# Tuning a nanobody against a DUF4325 protein

Our target is a DUF4325 domain-containing protein from cyanobacteria. The site we are looking at is mostly helical: an aromatic and aliphatic patch, bordered by charged residues and an acidic tail.

Here is the target: MSFLTSLPPTAEDTMAIVVTEVIGHNLCIASEDGEKVCDRITAAFNSGKKVMLSFRDTQEVTSAFLADAIGHLYALFPDEQIEENLTVVDIEPRDAADLKSTIHWVKEYLKDPQRFKSAAQEAFGEDYE

And here is our starting binder, a nanobody: QWQLVESGGGLVQAGGSLRLSCTASGFTTRPDIMGWYRQTAGNEREWVAAILSNGETEYADSVKGRFTISRDNAKNTVYLQMNSLKPEDTAVYYCAALRIRRRGRLRFYDYWGQGTPVTVSS

Predicted complex (target, then binder):
């Protein structure tokens, strides 16, 4: 009779993702490593799961990596979906501050990219490089 | 490669002022954002101020009204005027430049100076 009191499985299904396990080392610098992390989060979201992303045992974390791994999600999903379904844990205070700053600039860029173009970029565009 | 060199840090009494400079070289195109970060002894890093390529400025709440960022394009130099300094402003100040590109994926390219220490005594 144990199933008579059970609720159906929750719609909330949380996947634990460890950055160092995804990238195979502890240096969070390269863009392709950030892409691997972003792809794993994306797959989890597309499967209807929440993500707990752990930075345990990371040694170096750059803003470029954070933009590729987490920032890019804001180009793929609504802000609210990311903020409700992604939890970052085991992150050092400096790296958390860098992540907060990275997310700020990603959101500002996506809201109005024209604020970020120089006169040269306006004339020639990023696409012409 | 872009190279950023800060100057103007030092020791100042509370209530005093300092002007930091960041001179950039190696640019083929101007960065989308130039700005300042600071890092305290607790390894806490905080964004301070930014100036965008269109001239708009943004400030952290902790410095708003006291700090002013400006740019001199002829000298490839960004300035941080720091007024009404408090002991909690003590940090190593880093100049940073950011370029954001979107070629399918959104990508950041960031460049950092070496840092210039600022000490505000009470």

Every structure and every effect on binding here comes from computation, not experiment. Numbering runs sequentially along each chain, with no antibody scheme.

At the start, all three of the nanobody's binding loops, the CDRs, gather around target W105, with F116 and R115 nearby. We compare each mutant with the current lead, the best design so far.

## L52D

We begin in CDR2, where L52 lies against target W105, R115 and F116. With aspartate there, predicted affinity is about the same, so we keep leucine. D52 forms a salt bridge with R115 but gives up the packing, and the two effects may roughly cancel.

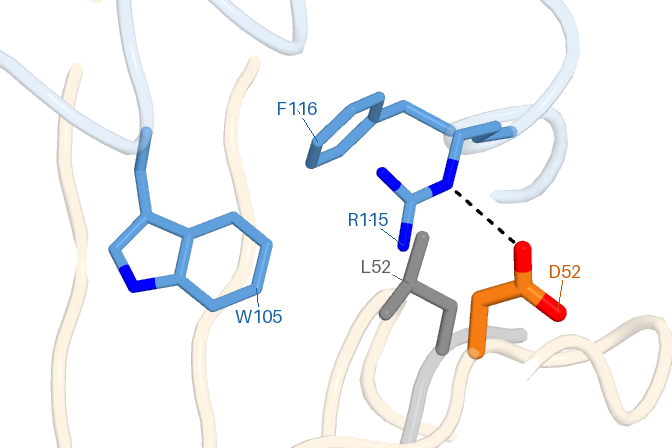
L52D beside target W105, R115 and F116, with the old side chain gray, the new one orange and target residues blue. These views use one predicted model apiece and draw its polar contacts as dashes; the text follows the consensus of the predictions, so the two can differ.

## I100L

In CDR3, I100 rests on target Y109 and F116. Its isomer leucine leaves the ranking essentially unchanged and is not kept. L100 holds both contacts and reaches target V106, while binder F108 loses W105 and V106, suggesting that packing is merely redistributed.

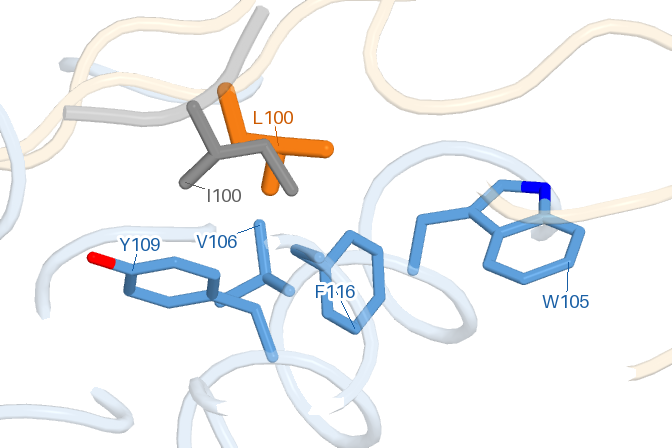
I100L with target W105, V106, Y109 and F116.

## L52F/F108W/D110K

Now we combine substitutions. L52, against target W105, R115 and F116, becomes phenylalanine. In CDR3, F108, nestled among target A67, T102, W105 and V106, becomes tryptophan, and D110, grazing target S63 and A64, becomes lysine.

This mutant ranks worse, and we drop it. F52 keeps its partners, and K110 bonds with target D98 and S101, but binder R45 loses its own bridge to D98. W108 trades T102 and W105 for target Y109. Either loss could matter, though we cannot separate them.

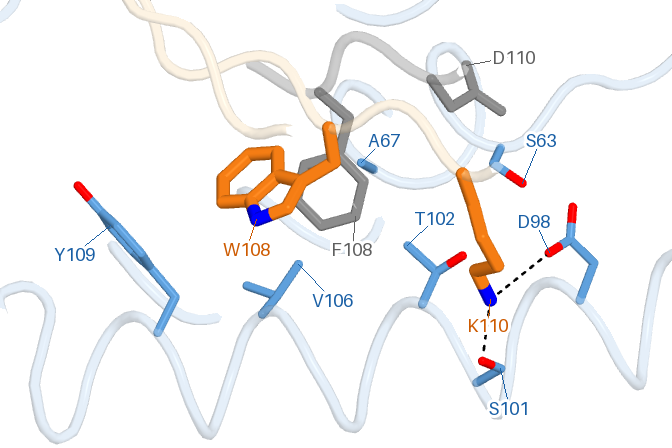
F108W/D110K with target S63, A67, D98, S101, T102, V106 and Y109.

## L106I

L106 in CDR3 touches target V106, Y109 and L110, and isoleucine moves its branch closer to the backbone. The substitution is predicted to strengthen binding, and this mutant becomes the current lead. I106 retains V106 and L110 but loses Y109. Its shape may suit the loop better, although the contacts alone do not explain the gain.

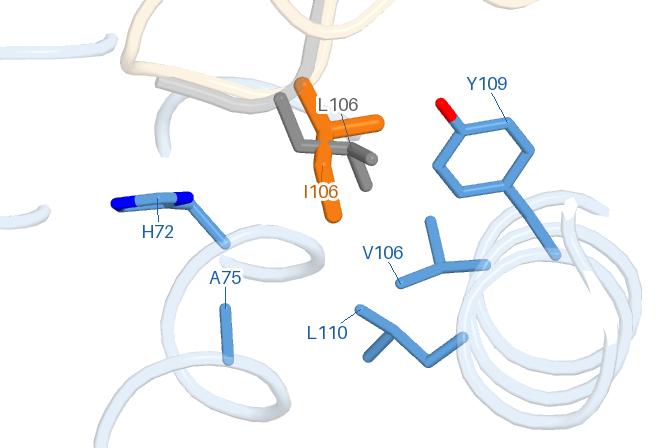
L106I with target H72, V106, Y109 and L110.

## D32M/R107S/F108S

In CDR1, D32 leans on target F116 and becomes methionine. In CDR3, serines replace R107, which pairs with target E35 and D68, and F108, which covers target A67, T102, W105 and V106.

Predicted affinity is far lower, so the current lead stays. No reliable model of the complex emerges. Removing salt bridges and an aromatic ring together is a plausible cause, but we cannot blame any single substitution.

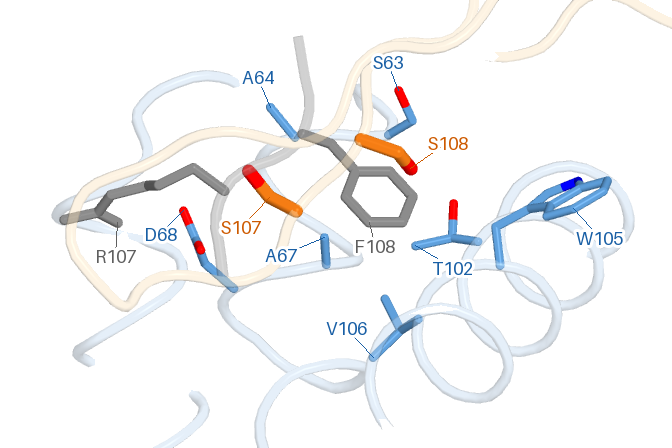
R107S/F108S with target A67, D68, T102, W105 and V106.

## E56D

Back in CDR2, E56 forms a salt bridge with target R115. What happens if we shorten it by one carbon? The ranking hardly moves, and glutamate stays. D56 makes the same bridge, so the flexible arginine apparently accommodates either length.

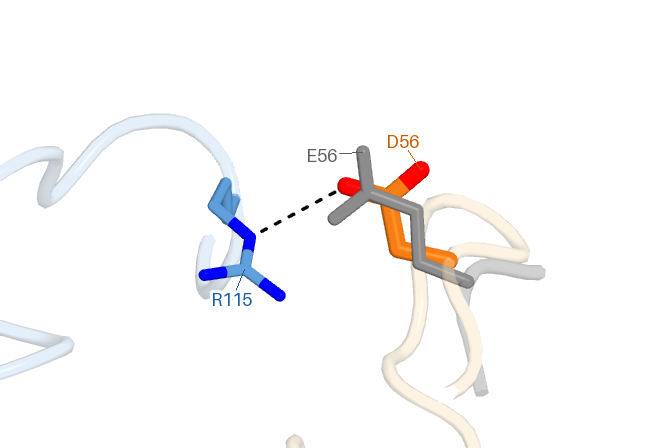
E56D with target R115.

## I100H

In the current lead, I100 of CDR3 contacts target W105, Y109 and F116. Histidine here is predicted to weaken binding sharply, and we discard it. The mutant cannot be placed on the target with confidence. Since leucine is tolerated in the starting design, this aromatic cluster probably prefers an aliphatic partner to a polar ring.

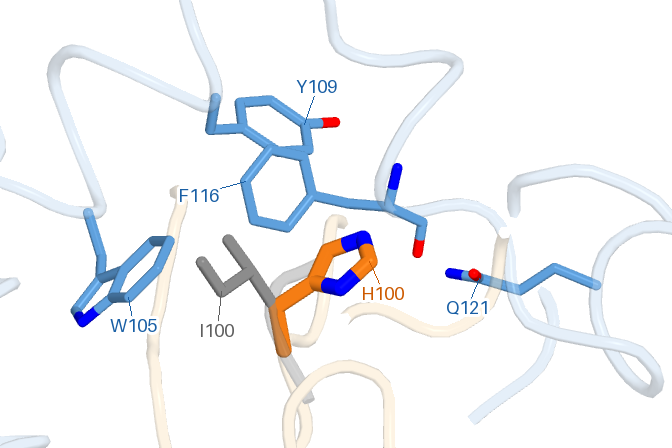
I100H with target W105, Y109, F116 and Q121.

## T29I

T29 in CDR1 has no consistent partner on the target. Swapping its hydroxyl for an ethyl group gives isoleucine and much the same predicted affinity, so threonine remains. I29 does reach target Y128, but a contact with the possibly mobile tail may be worth little.

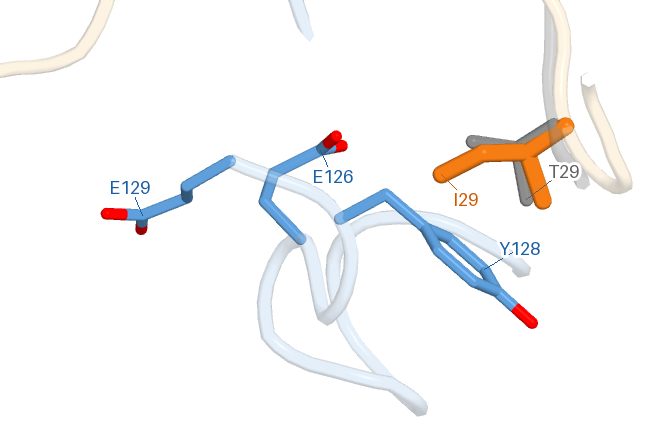
T29I with target E126, Y128 and E129.

## I33V/S53G/R102L

This mutant alters every CDR. I33, against target W105 and F116, shrinks to valine. S53, skimming target R115 through S118, becomes glycine. R102, lying on target Y109, becomes leucine.

The combination ranks better, and all three substitutions join the current lead. V33 keeps its partners, while L102 only brushes target Y109 and L110. Binder G53 and N54 gain backbone hydrogen bonds to the backbone of R115, and binder I106 and D110 gain hydrogen bonds to target H72 and S63, respectively. Meanwhile, binder W47, E58 and F108 come away from W105. Glycine may let CDR2 settle closer, but the credit belongs to the set.

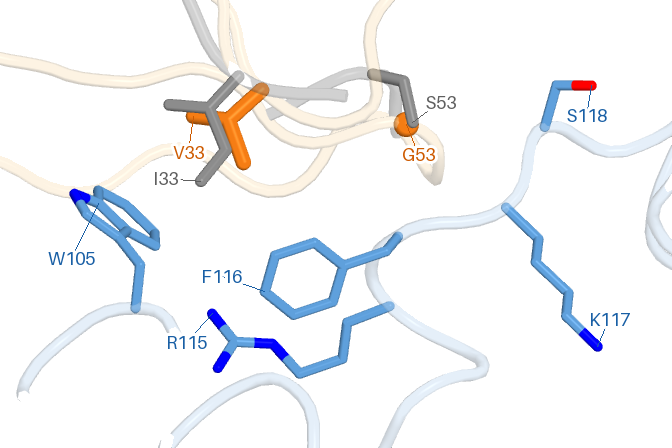
I33V/S53G with target W105, R115, F116, K117 and S118.

## L98I

Near the start of CDR3, L98 sits against target W105. With isoleucine, predicted affinity is higher, and we carry the substitution forward. I98 touches the same tryptophan, and binder I100 loses target F116, so the contacts offer no clear explanation. Perhaps a beta-branched residue steadies the base of the loop.

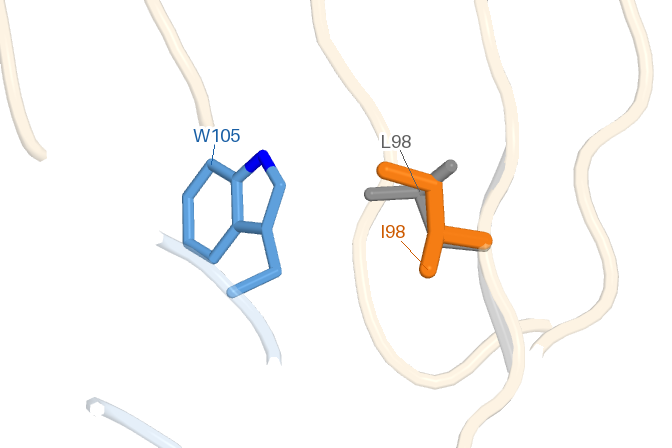
L98I with target W105.

## T29I in a different background

In the current lead, T29 of CDR1 lightly brushes target E129. Isoleucine here ranks about level and is not adopted. I29 lies against E129, but a hydrocarbon probably gains little from an acidic neighbor.

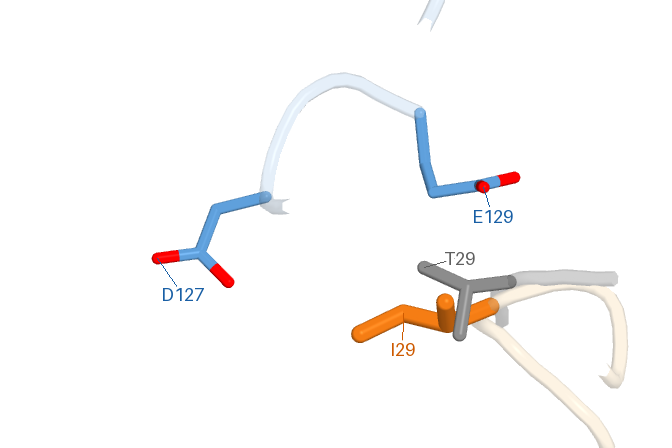
T29I with target D127 and E129.

## R103V

R103 in CDR3 forms a salt bridge with target D127, and valine removes the charge. Predicted binding is essentially unchanged, so we retain arginine. V103 has no lasting contact, but binder R101 and R105 gain bridges to target E129 and D68, respectively, which may compensate.

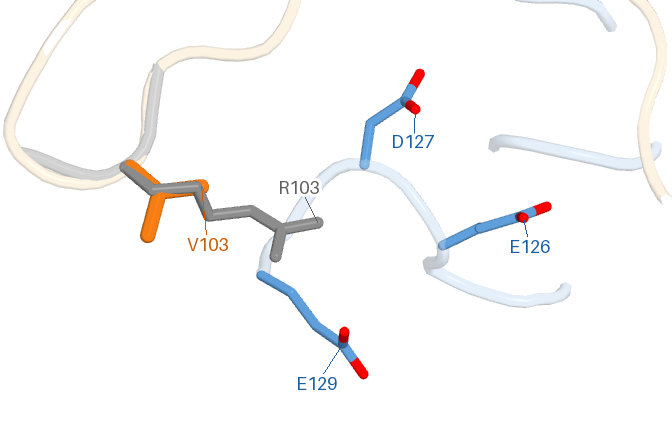
R103V with target E126, D127 and E129.

## T29I/E58L/R103V

Here we change T29, at the edge of target E129, and R103, paired with target D127, together with E58 in CDR2. That glutamate bridges to target R115 but also sits near the like charge of target E108.

The mutant ranks alongside the current lead, which we keep. L58 meets target W105, I29 meets D127, and V103 has no stable partner. New packing and relief from repulsion may just balance the lost salt bridges.

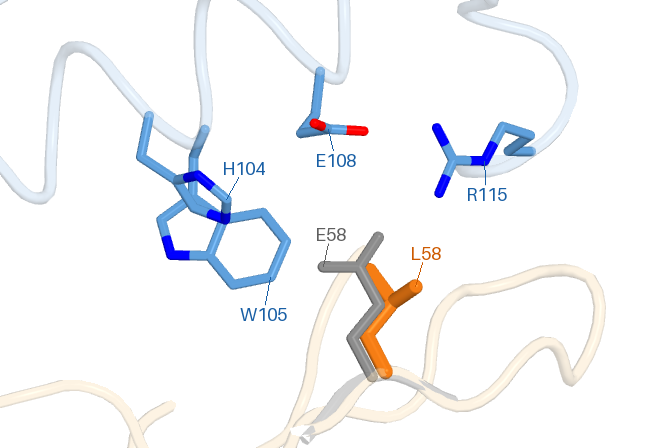
E58L with target H104, W105, E108 and R115.

## R30W/N54W/E56W

Now consider three tryptophans. In CDR1, R30 makes only glancing contact with target S118, Q121 and E129. In CDR2, N54 shares backbone hydrogen bonds with target R115 and K117, and E56 pairs with the charge of R115.

This mutant ranks far worse and is set aside. Its position on the target is too uncertain for us to read contacts. Bulky rings may crowd the close approach of CDR2, and the E56 bridge is necessarily gone, but the individual effects are unknown.

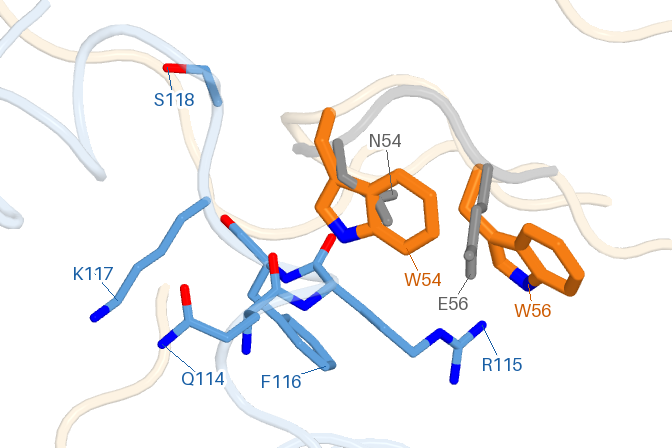
N54W/E56W, overlaid on the current lead's pose, with target Q114 through S118.

## T29I/E56D/T57L

T29, marginally in touch with target E129, becomes isoleucine. In CDR2, E56, paired with target R115, becomes aspartate, and T57, with no regular partner, becomes leucine.

Predicted affinity holds about steady, and the current lead stands. D56 preserves the bridge and binder I100 regains target F116, while neither I29 nor L57 engages the target consistently. The interface probably changes too little to matter.

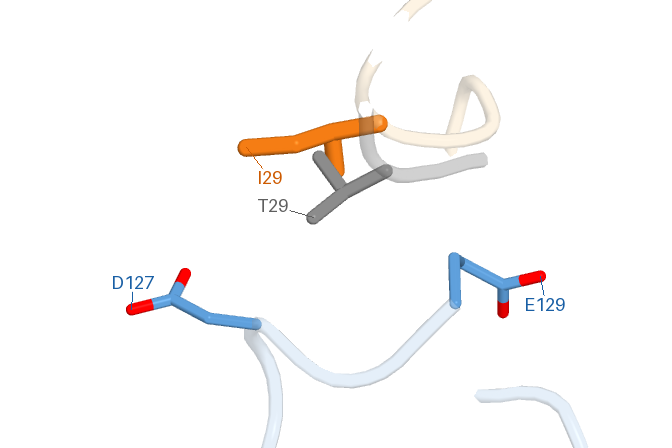
T29I with target D127 and E129.

## I33V/S53G/L98I/R102L/L106I

Our best design carries these five substitutions. It ranks far better than the start, and its interface is predicted with confidence.

Here is its sequence: QWQLVESGGGLVQAGGSLRLSCTASGFTTRPDVMGWYRQTAGNEREWVAAILGNGETEYADSVKGRFTISRDNAKNTVYLQMNSLKPEDTAVYYCAAIRIRLRGRIRFYDYWGQGTPVTVSS

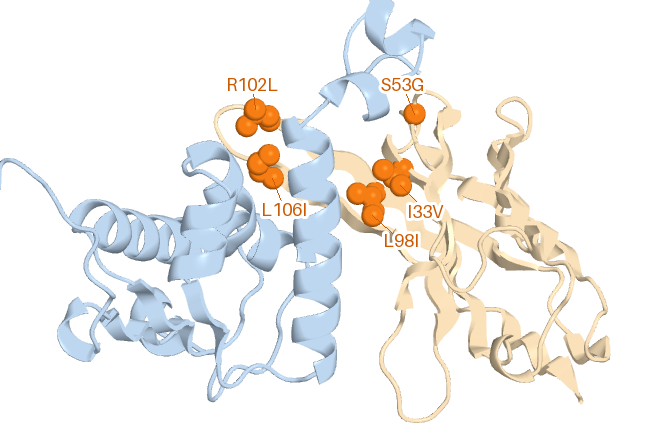
The final complex, with the target pale blue, the binder pale orange and side chains that differ from the start as orange spheres.

So what does this target want? The predictions favor compact hydrophobic side chains around target W105, supplied by binder V33, A50, L52, I98 and I100. Isoleucine is preferred to leucine at binder 98 and at 106, which faces target V106 and L110, while either serves at 100.

They also favor a CDR2 whose backbone bonds to target R115 and K117, as in the design with G53, and they accept either acid at binder 56. In CDR3, the best design retains R105 and R107 against target E35 and D68, and F108 against target A67 and T102.

Substitutions at binder 29 and 103, near the target's tail, bring no predicted gain. What the predictions warn against is histidine at binder 100 and, judging only from combined substitutions, enlarging F108 while reversing the charge at 110, stripping 107 and 108 to serine, or loading CDR2 with tryptophans.